Designing a minibinder against the co-chaperonin GroES

This site on GroES, the lid of the GroEL chaperonin, posed a mixed chemical problem: a binder faced a strand edge with backbone groups to satisfy, nonpolar side chains to cover, and a long loop in which greasy and charged residues lay close together.

Target sequence: MSIKLTPLEDKIIVKQAEAQTQTASGLYIPDNAKEKPQQGEVLAVGPGRRDDKGERIPMDVKVGDKVLYSKYGGTEVHYEGEDYLIVGARDILAILG

Starting binder: SRTVRIRDRDGRFQRFRFSKADIEEILEDLQEYAENNDDMSEEEQAAFNTLFSVFFIILEDMQ

The binder began with its first strand paired to the target's C-terminal strand, while its second helix lay against the loop and neighbouring strands. All structures and binding effects here came from computation rather than experiment. Each variant was compared with the baseline, meaning the best design up to that point, and every substitution was in the binder.

1. Thr3 to Trp changed a first-strand residue whose backbone hydrogen-bonded to that of target Gly97. The substitution was predicted to be tolerated, with no gain, and was not kept. Trp made the same bond and nothing more, while a few packing contacts elsewhere lapsed. The side chain probably mattered little to an interaction made through the backbone.

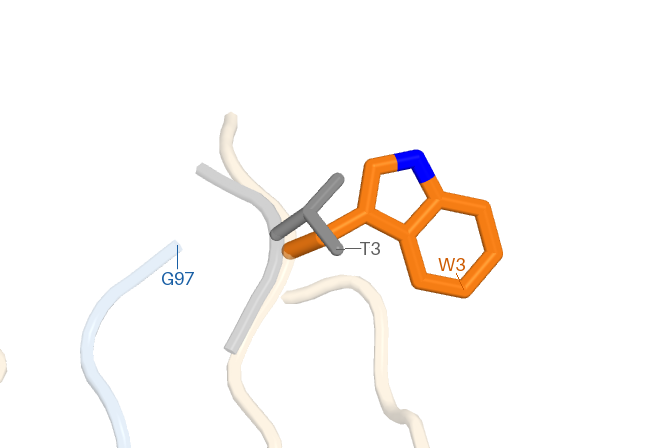
Thr3 to Trp beside target Gly97, with the old side chain gray, the new one orange and target residues blue. Only one of the repeated predictions is pictured each time, with dashes for its possible hydrogen bonds; a bond that most other predictions lack is treated as absent in the text.

2. Glu60 to Gln removed a charge from the second helix where it rested against target Gln20. The predicted effect was neutral, so the baseline stood. Gln only grazed target Gln20 and Thr21, suggesting that neither the charge nor the original contact contributed much.

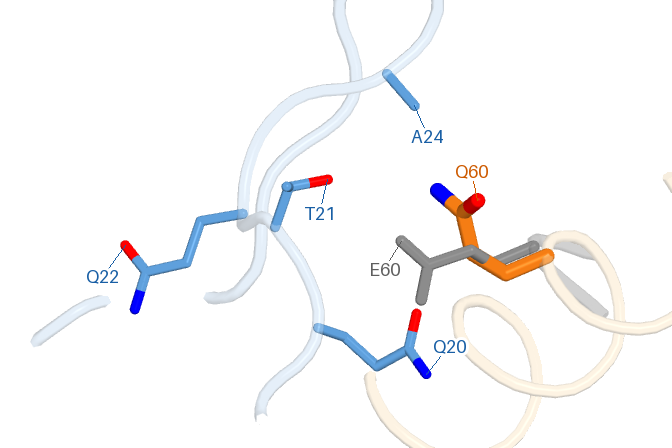
Glu60 to Gln, with target Gln20, Thr21, Gln22 and Ala24.

3. Phe56 to Tyr added a hydroxyl to a second-helix ring that lay against target Thr21 through Thr23 and Leu27 through Ile29. It was predicted to be tolerated, and Phe stayed. Tyr retained only Leu27 and Ile29, so these hydrophobic partners may have been the important ones.

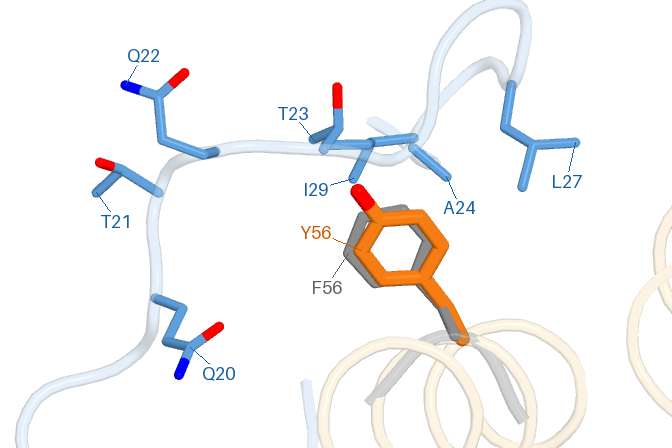
Phe56 to Tyr among target Thr21, Gln22, Thr23, Leu27 and Ile29.

4. Ile57 to Leu moved the branch point of a second-helix side chain touching target Pro37, Gln39 and Leu68. This was predicted to be advantageous and became the baseline. Leu kept Pro37 and Leu68 and exchanged polar Gln39 for Ile29, while binder Arg7 gained packing against target Leu93. A more hydrophobic set of partners, and leucine's greater preference for helices, could both have helped.

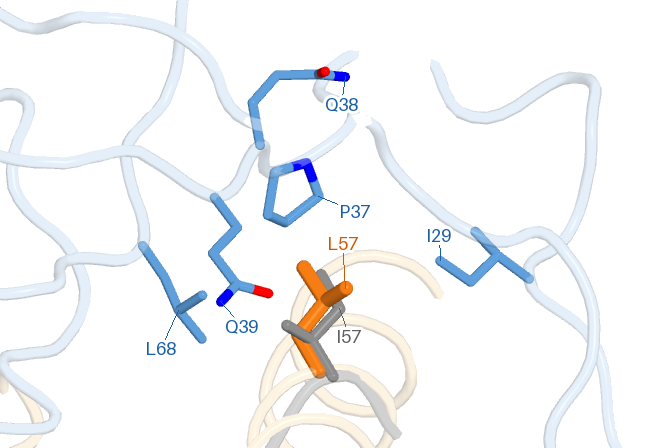
Ile57 to Leu, with target Ile29, Pro37, Gln39 and Leu68.

5. Glu60 to Leu made a nonpolar residue of one that now contacted target Thr23. Predicted binding was essentially unchanged, and Glu remained. Leu lay against target Thr21 and Thr23, but covering these small polar residues apparently offered little by itself.

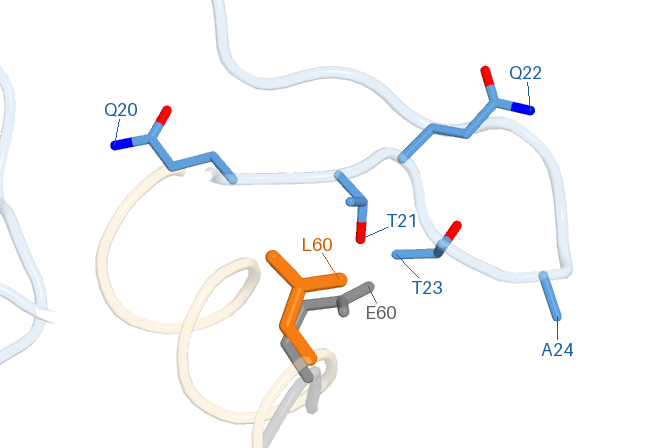
Glu60 to Leu beside target Gln20 through Ala24.

6. Leu57 to Trp put a much larger side chain where Leu met target Ile29, Pro37 and Leu68. The bulk was predicted to be tolerated without benefit, so Leu was retained. Trp left Ile29 and Pro37 for target Gln39, Lys66 through Leu68 and Ala94 through Leu96. It seemed to trade loop packing for strand packing of similar worth.

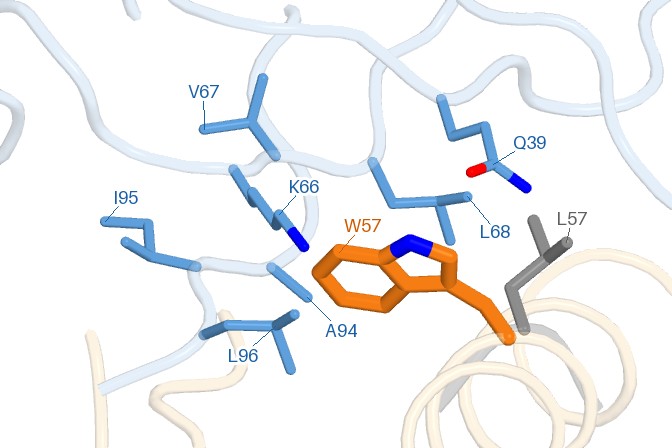
Leu57 to Trp, with target Gln39, Lys66, Leu68 and Leu96.

7. Phe13 to Trp enlarged a second-strand ring seated on target Asp60, Ile92, Ala94 and Ile95. The variant was predicted to be damaging and was dropped. Trp kept all those partners, reached target Leu93 and hydrogen-bonded to target Asp60, so the contacts did not explain the loss. The larger ring may have fitted with some strain.

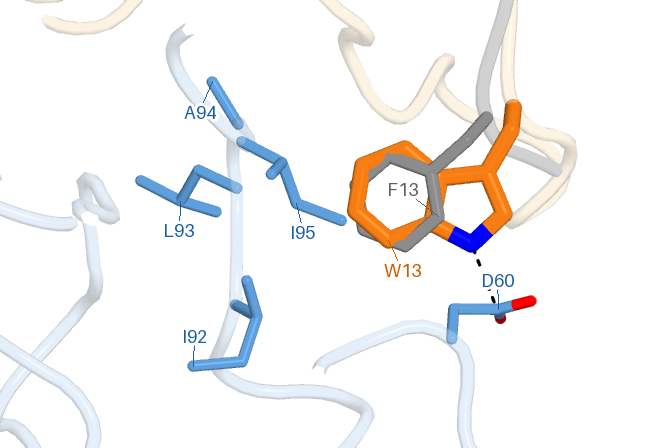
Phe13 to Trp against target Asp60 and Ile92 through Ile95.

8. Arg7 to Gln altered a first-strand residue that hydrogen-bonded to the backbone of target Ala89 and Ile92, touched Arg90 and Leu93, and paired its own backbone with Leu93. Gln was predicted to be tolerated, though it was not adopted. It lost the packing but preserved all those hydrogen bonds, implying that a suitable donor mattered more than positive charge.

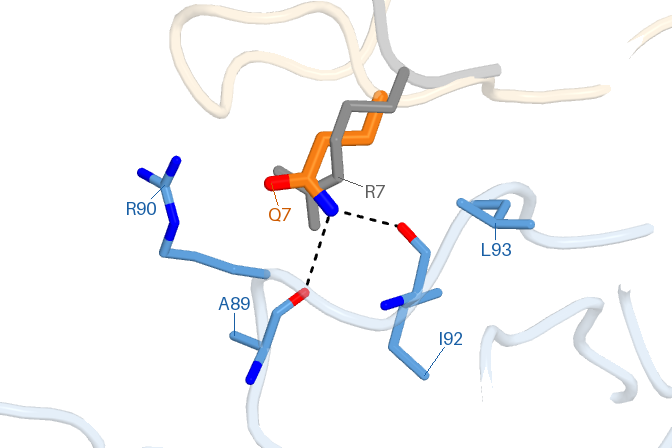
Arg7 to Gln, with target Ala89, Arg90, Ile92 and Leu93.

9. Arg7 to Phe placed an aromatic ring where Arg bonded to the backbone of target Ala89 and Ile92. The prediction was severely damaging, and Arg stayed. The binder could no longer be placed with confidence, leaving no contacts to interpret. Plausibly, a rigid ring without a donor was a poor match for those backbone carbonyls.

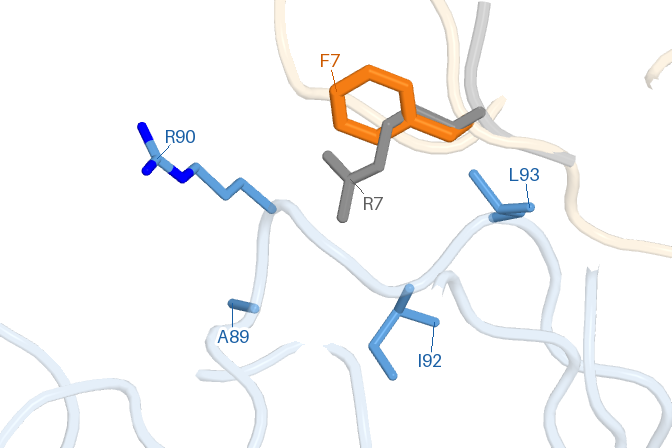
Arg7 to Phe, shown with target Ala89, Arg90, Ile92 and Leu93.

10. Val54 to Thr swapped a methyl for a hydroxyl where the second helix met target Leu68. Predicted to be damaging, it was discarded. Thr made only glancing contact with target Pro37 and Leu68, and binder Leu57 lost target Ile29. Since Val and Thr are similar in shape, the likely cost was polarity within a hydrophobic patch.

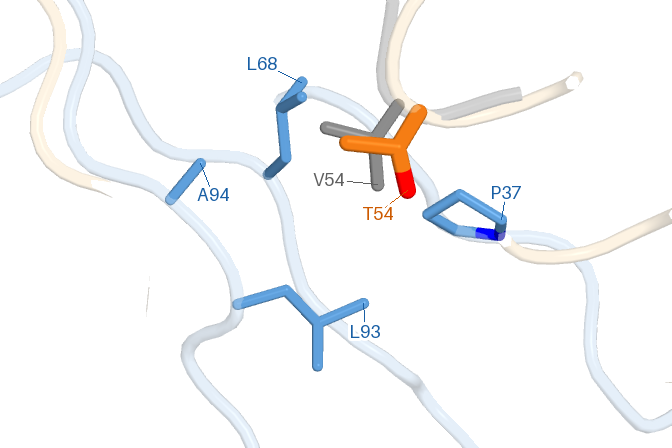
Val54 to Thr near target Pro37, Leu68, Leu93 and Ala94.

11. Arg7 to Thr shortened the side chain that reached target Ala89, Arg90 and Ile92. This was predicted to be damaging, and the baseline held. Thr kept the backbone pairing and packing with target Leu93 but lost the bonds to Ala89 and Ile92. Unlike Gln, it was probably too short to reach their carbonyls.

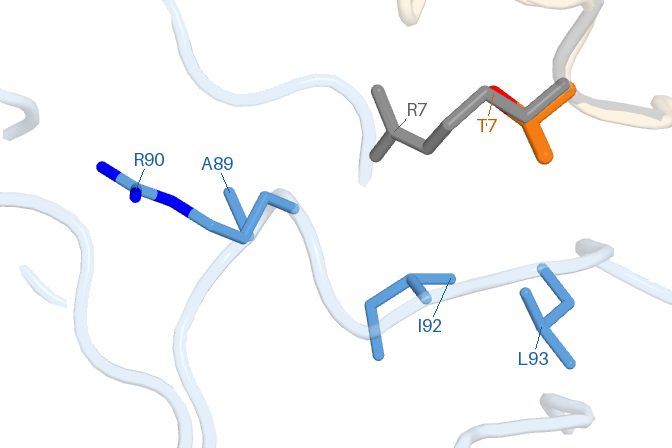
Arg7 to Thr beside target Ala89, Arg90, Ile92 and Leu93.

12. Ser53 to Gly and Glu60 to Leu came together in the second helix, where Ser had touched target Pro37 and Glu target Thr23. The pair was predicted to be advantageous, and both were carried forward. Gly sat lightly near target Ile29 and Pro37, and Leu60 covered Gln20 and Thr23. Binder Leu57 traded target Ile29 for Gln38, binder Leu59 reached Thr23, and binder Arg5 bonded to the backbone of target Gly97. Removing the serine side chain may have let the helix settle differently. Leu60 alone had been neutral, which pointed to Gly53 or the combination, but Gly53 was never tried alone.

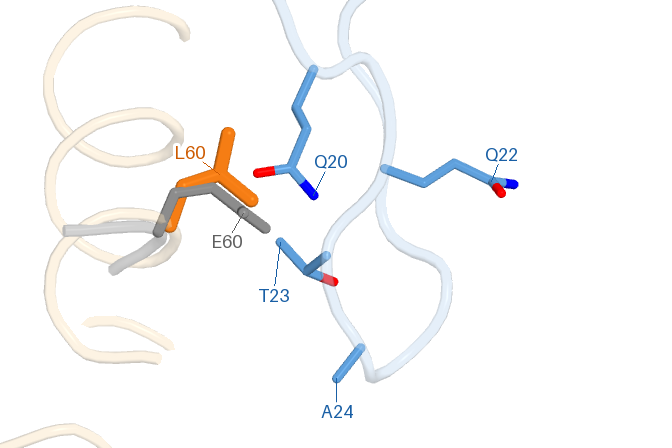
Glu60 to Leu, with target Gln20, Gln22, Thr23 and Ala24.

13. Asn49 to Asp introduced a negative charge where the second helix touched target Ala33. It entered the baseline after being predicted to be advantageous. Asp contacted target Ala33, Lys34 and Glu35 and hydrogen-bonded to the Lys34 backbone. Binder Thr50 also gained target Leu93, and binder Phe52 gained target Leu27. A carboxylate is a good acceptor for a backbone NH, so it probably anchored this part of the loop, perhaps helped by the lysine's charge.

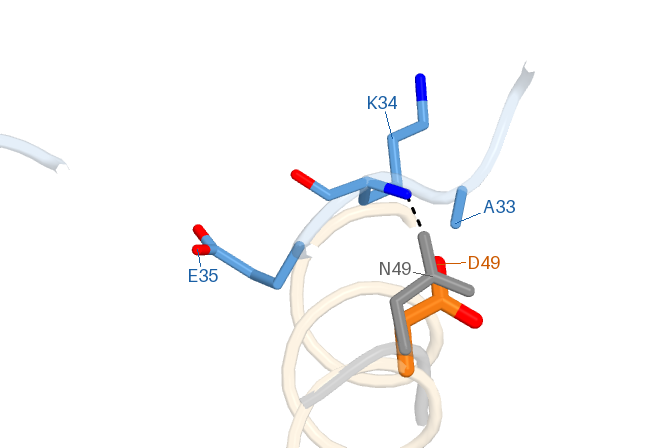
Asn49 to Asp beside target Ala33, Lys34 and Glu35.

14. Gln63 to Tyr replaced the binder's C-terminal residue, which touched target Thr23 and hydrogen-bonded to the Ala24 backbone. The change was predicted to be strongly damaging and was rejected. Tyr found no consistent partner, binder Arg5 lost its bond to target Gly97, and binder Phe52 lost target Leu27. Gln may have tethered the loop, although these losses only partly explained so large an effect.

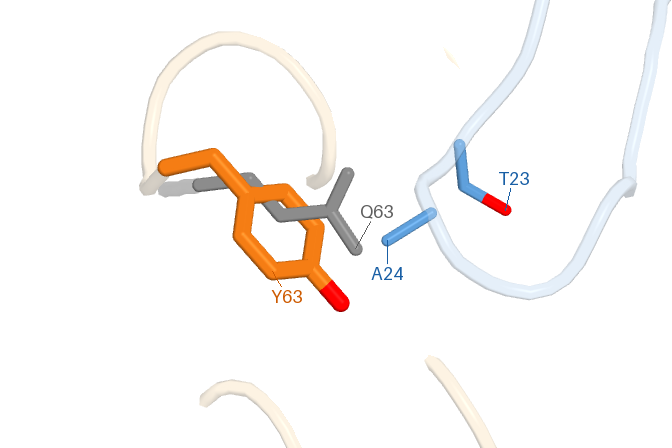
Gln63 to Tyr, with target Thr23 and Ala24.

15. Asp49 to Ser shortened and neutralized the residue lying along target Ala33 through Glu35. Ser was predicted to be damaging, so Asp remained. It merely brushed the loop, the bond to the Lys34 backbone disappeared, and binder Phe52 lost target Leu27 and Ile29. Together with the Asn comparison, this suggested that both reach and charge were useful here.

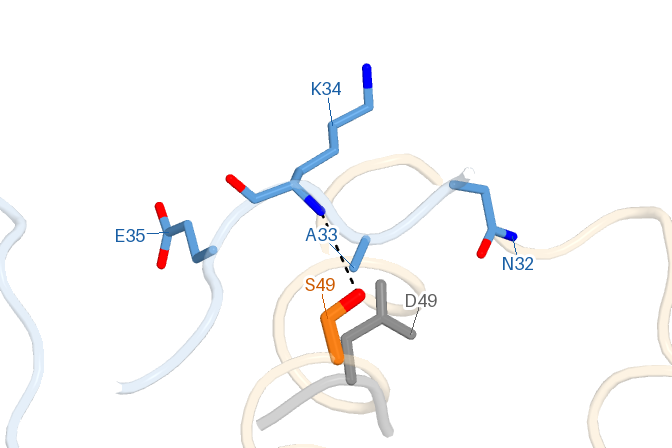
Asp49 to Ser near target Asn32 through Glu35.

16. Gln31 to Leu changed a first-helix residue at the fringe of target Leu27. The prediction showed no real difference, and Gln was kept. Leu made equally little contact, so the position was probably too peripheral for added hydrophobicity to count.

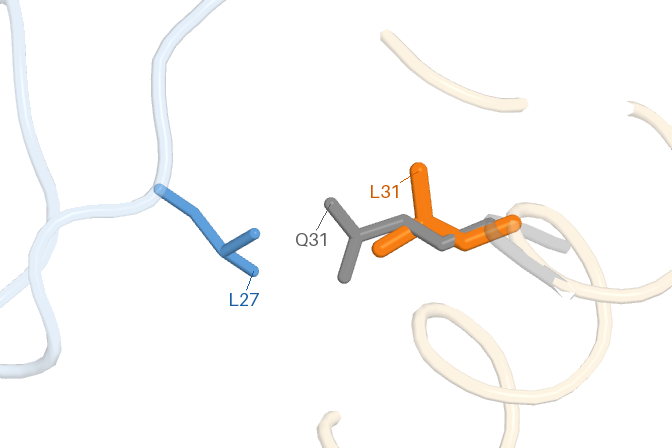
Gln31 to Leu, with target Leu27.

17. Asp61 to Asn neutralized a second-helix residue that formed a salt bridge with target Lys66 and rested on Leu96. The amide was predicted to be advantageous and joined the baseline. Asn kept Leu96 and hydrogen-bonded to both target Gln39 and Lys66. An amide can donate as well as accept, and costs less to remove from water than a carboxylate, which may have outweighed the salt bridge.

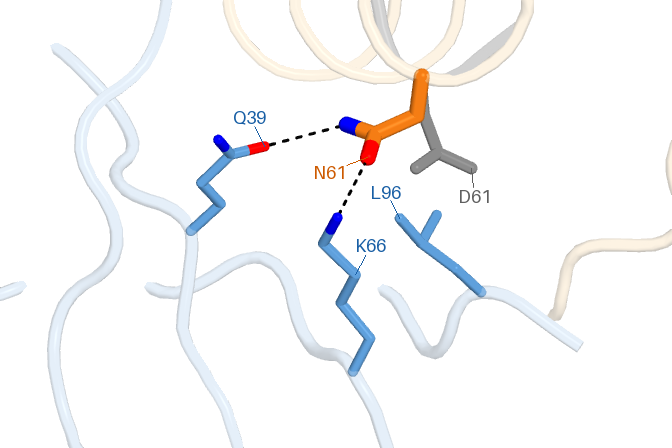
Asp61 to Asn among target Gln39, Lys66 and Leu96.

18. Phe13 to Tyr and Phe56 to Tyr added hydroxyls to two rings, the first on target Asp60, Ile92, Ala94 and Ile95, the second on target Gln22, Thr23 and Leu27 through Ile29. Together they were predicted to be damaging, and neither was kept. Tyr13 lost Ala94, Tyr56 exchanged Gln22 and Thr23 for Ala24, and binder Arg7 lost its bonds to target Ala89 and Ile92. Tyr13 might have disturbed nearby Arg7, but Tyr56 had been tolerated only on an earlier baseline, so the cause remained uncertain.

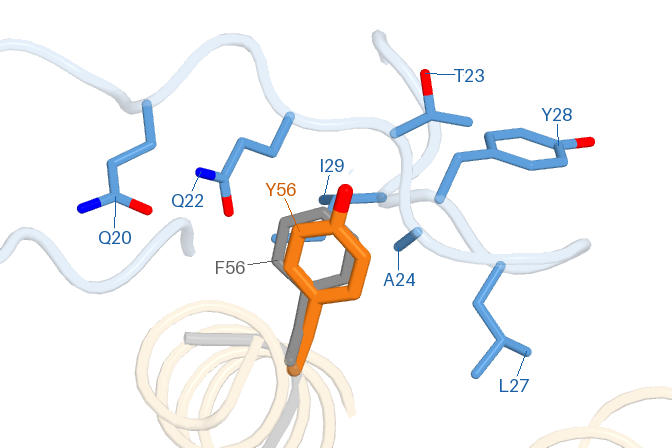
Phe56 to Tyr, with target Gln22 through Ala24 and Leu27 through Ile29.

19. Arg7 to Ile and Phe13 to Val put branched aliphatic residues where Arg bonded to target Ala89 and Ile92 and Phe covered target Asp60, Ile92, Ala94 and Ile95. The combination was predicted to be damaging, leaving the baseline in place. Ile touched target Ile92 and Leu93 and kept the backbone pairing, while Val reached only target Asp60. Binder Arg5 found target Asp60 and Asp65, but the bonds to target Gly97 vanished. Lost hydrogen bonding and lost hydrophobic cover could each have contributed.

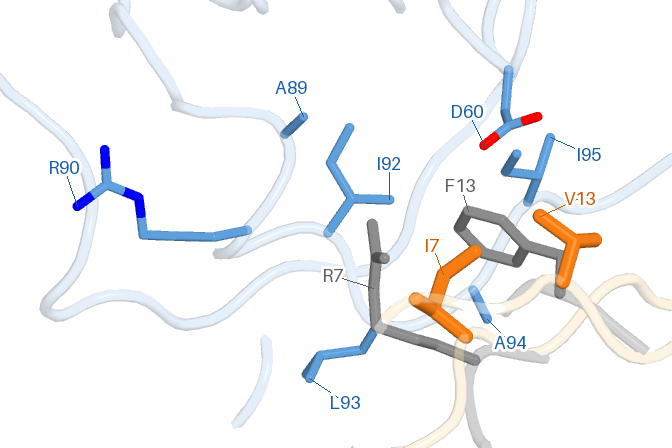
Arg7 to Ile and Phe13 to Val, with target Asp60, Ala89, Arg90 and Ile92 through Ile95.

The best design was variant 17, which carried Asn49 to Asp, Ser53 to Gly, Ile57 to Leu, Glu60 to Leu and Asp61 to Asn. It was predicted to be far better than the starting binder, and its interface was modelled with confidence.

Final binder: SRTVRIRDRDGRFQRFRFSKADIEEILEDLQEYAENNDDMSEEEQAAFDTLFGVFFLILLNMQ

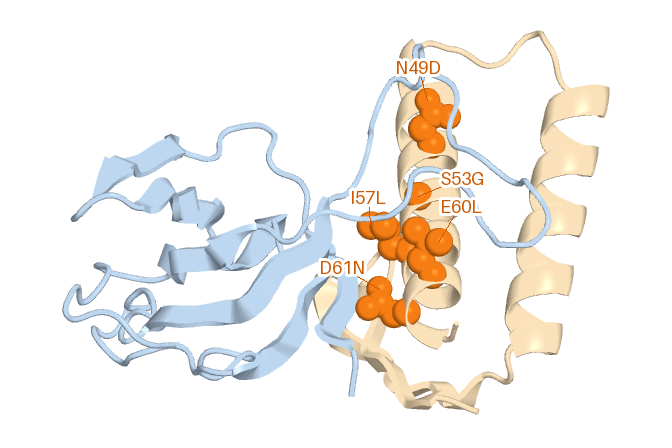
The final complex, with the target pale blue, the binder pale orange and side chains that differ from the start as orange spheres.

On the binder's strands, the predictions favored backbone pairing through positions 3, 5 and 7, a long hydrogen-bond donor such as Arg or Gln at 7, and Phe at 13 over target Ile92, Ala94 and Ile95. Along the second helix they favored a nonpolar face, with Val at 54, an aromatic ring at 56, Leu at 57 (where Trp was comparable), and Gly53 together with Leu60. Around that face they preferred closely matched polar groups: Asp49 for the backbone of target Lys34, Asn61 for target Gln39 and Lys66, and Gln63 for the backbone of target Ala24. The choices to avoid were above all Phe at 7 and Tyr at 63, followed by Thr at 7 or 54, Ser at 49 and Trp at 13.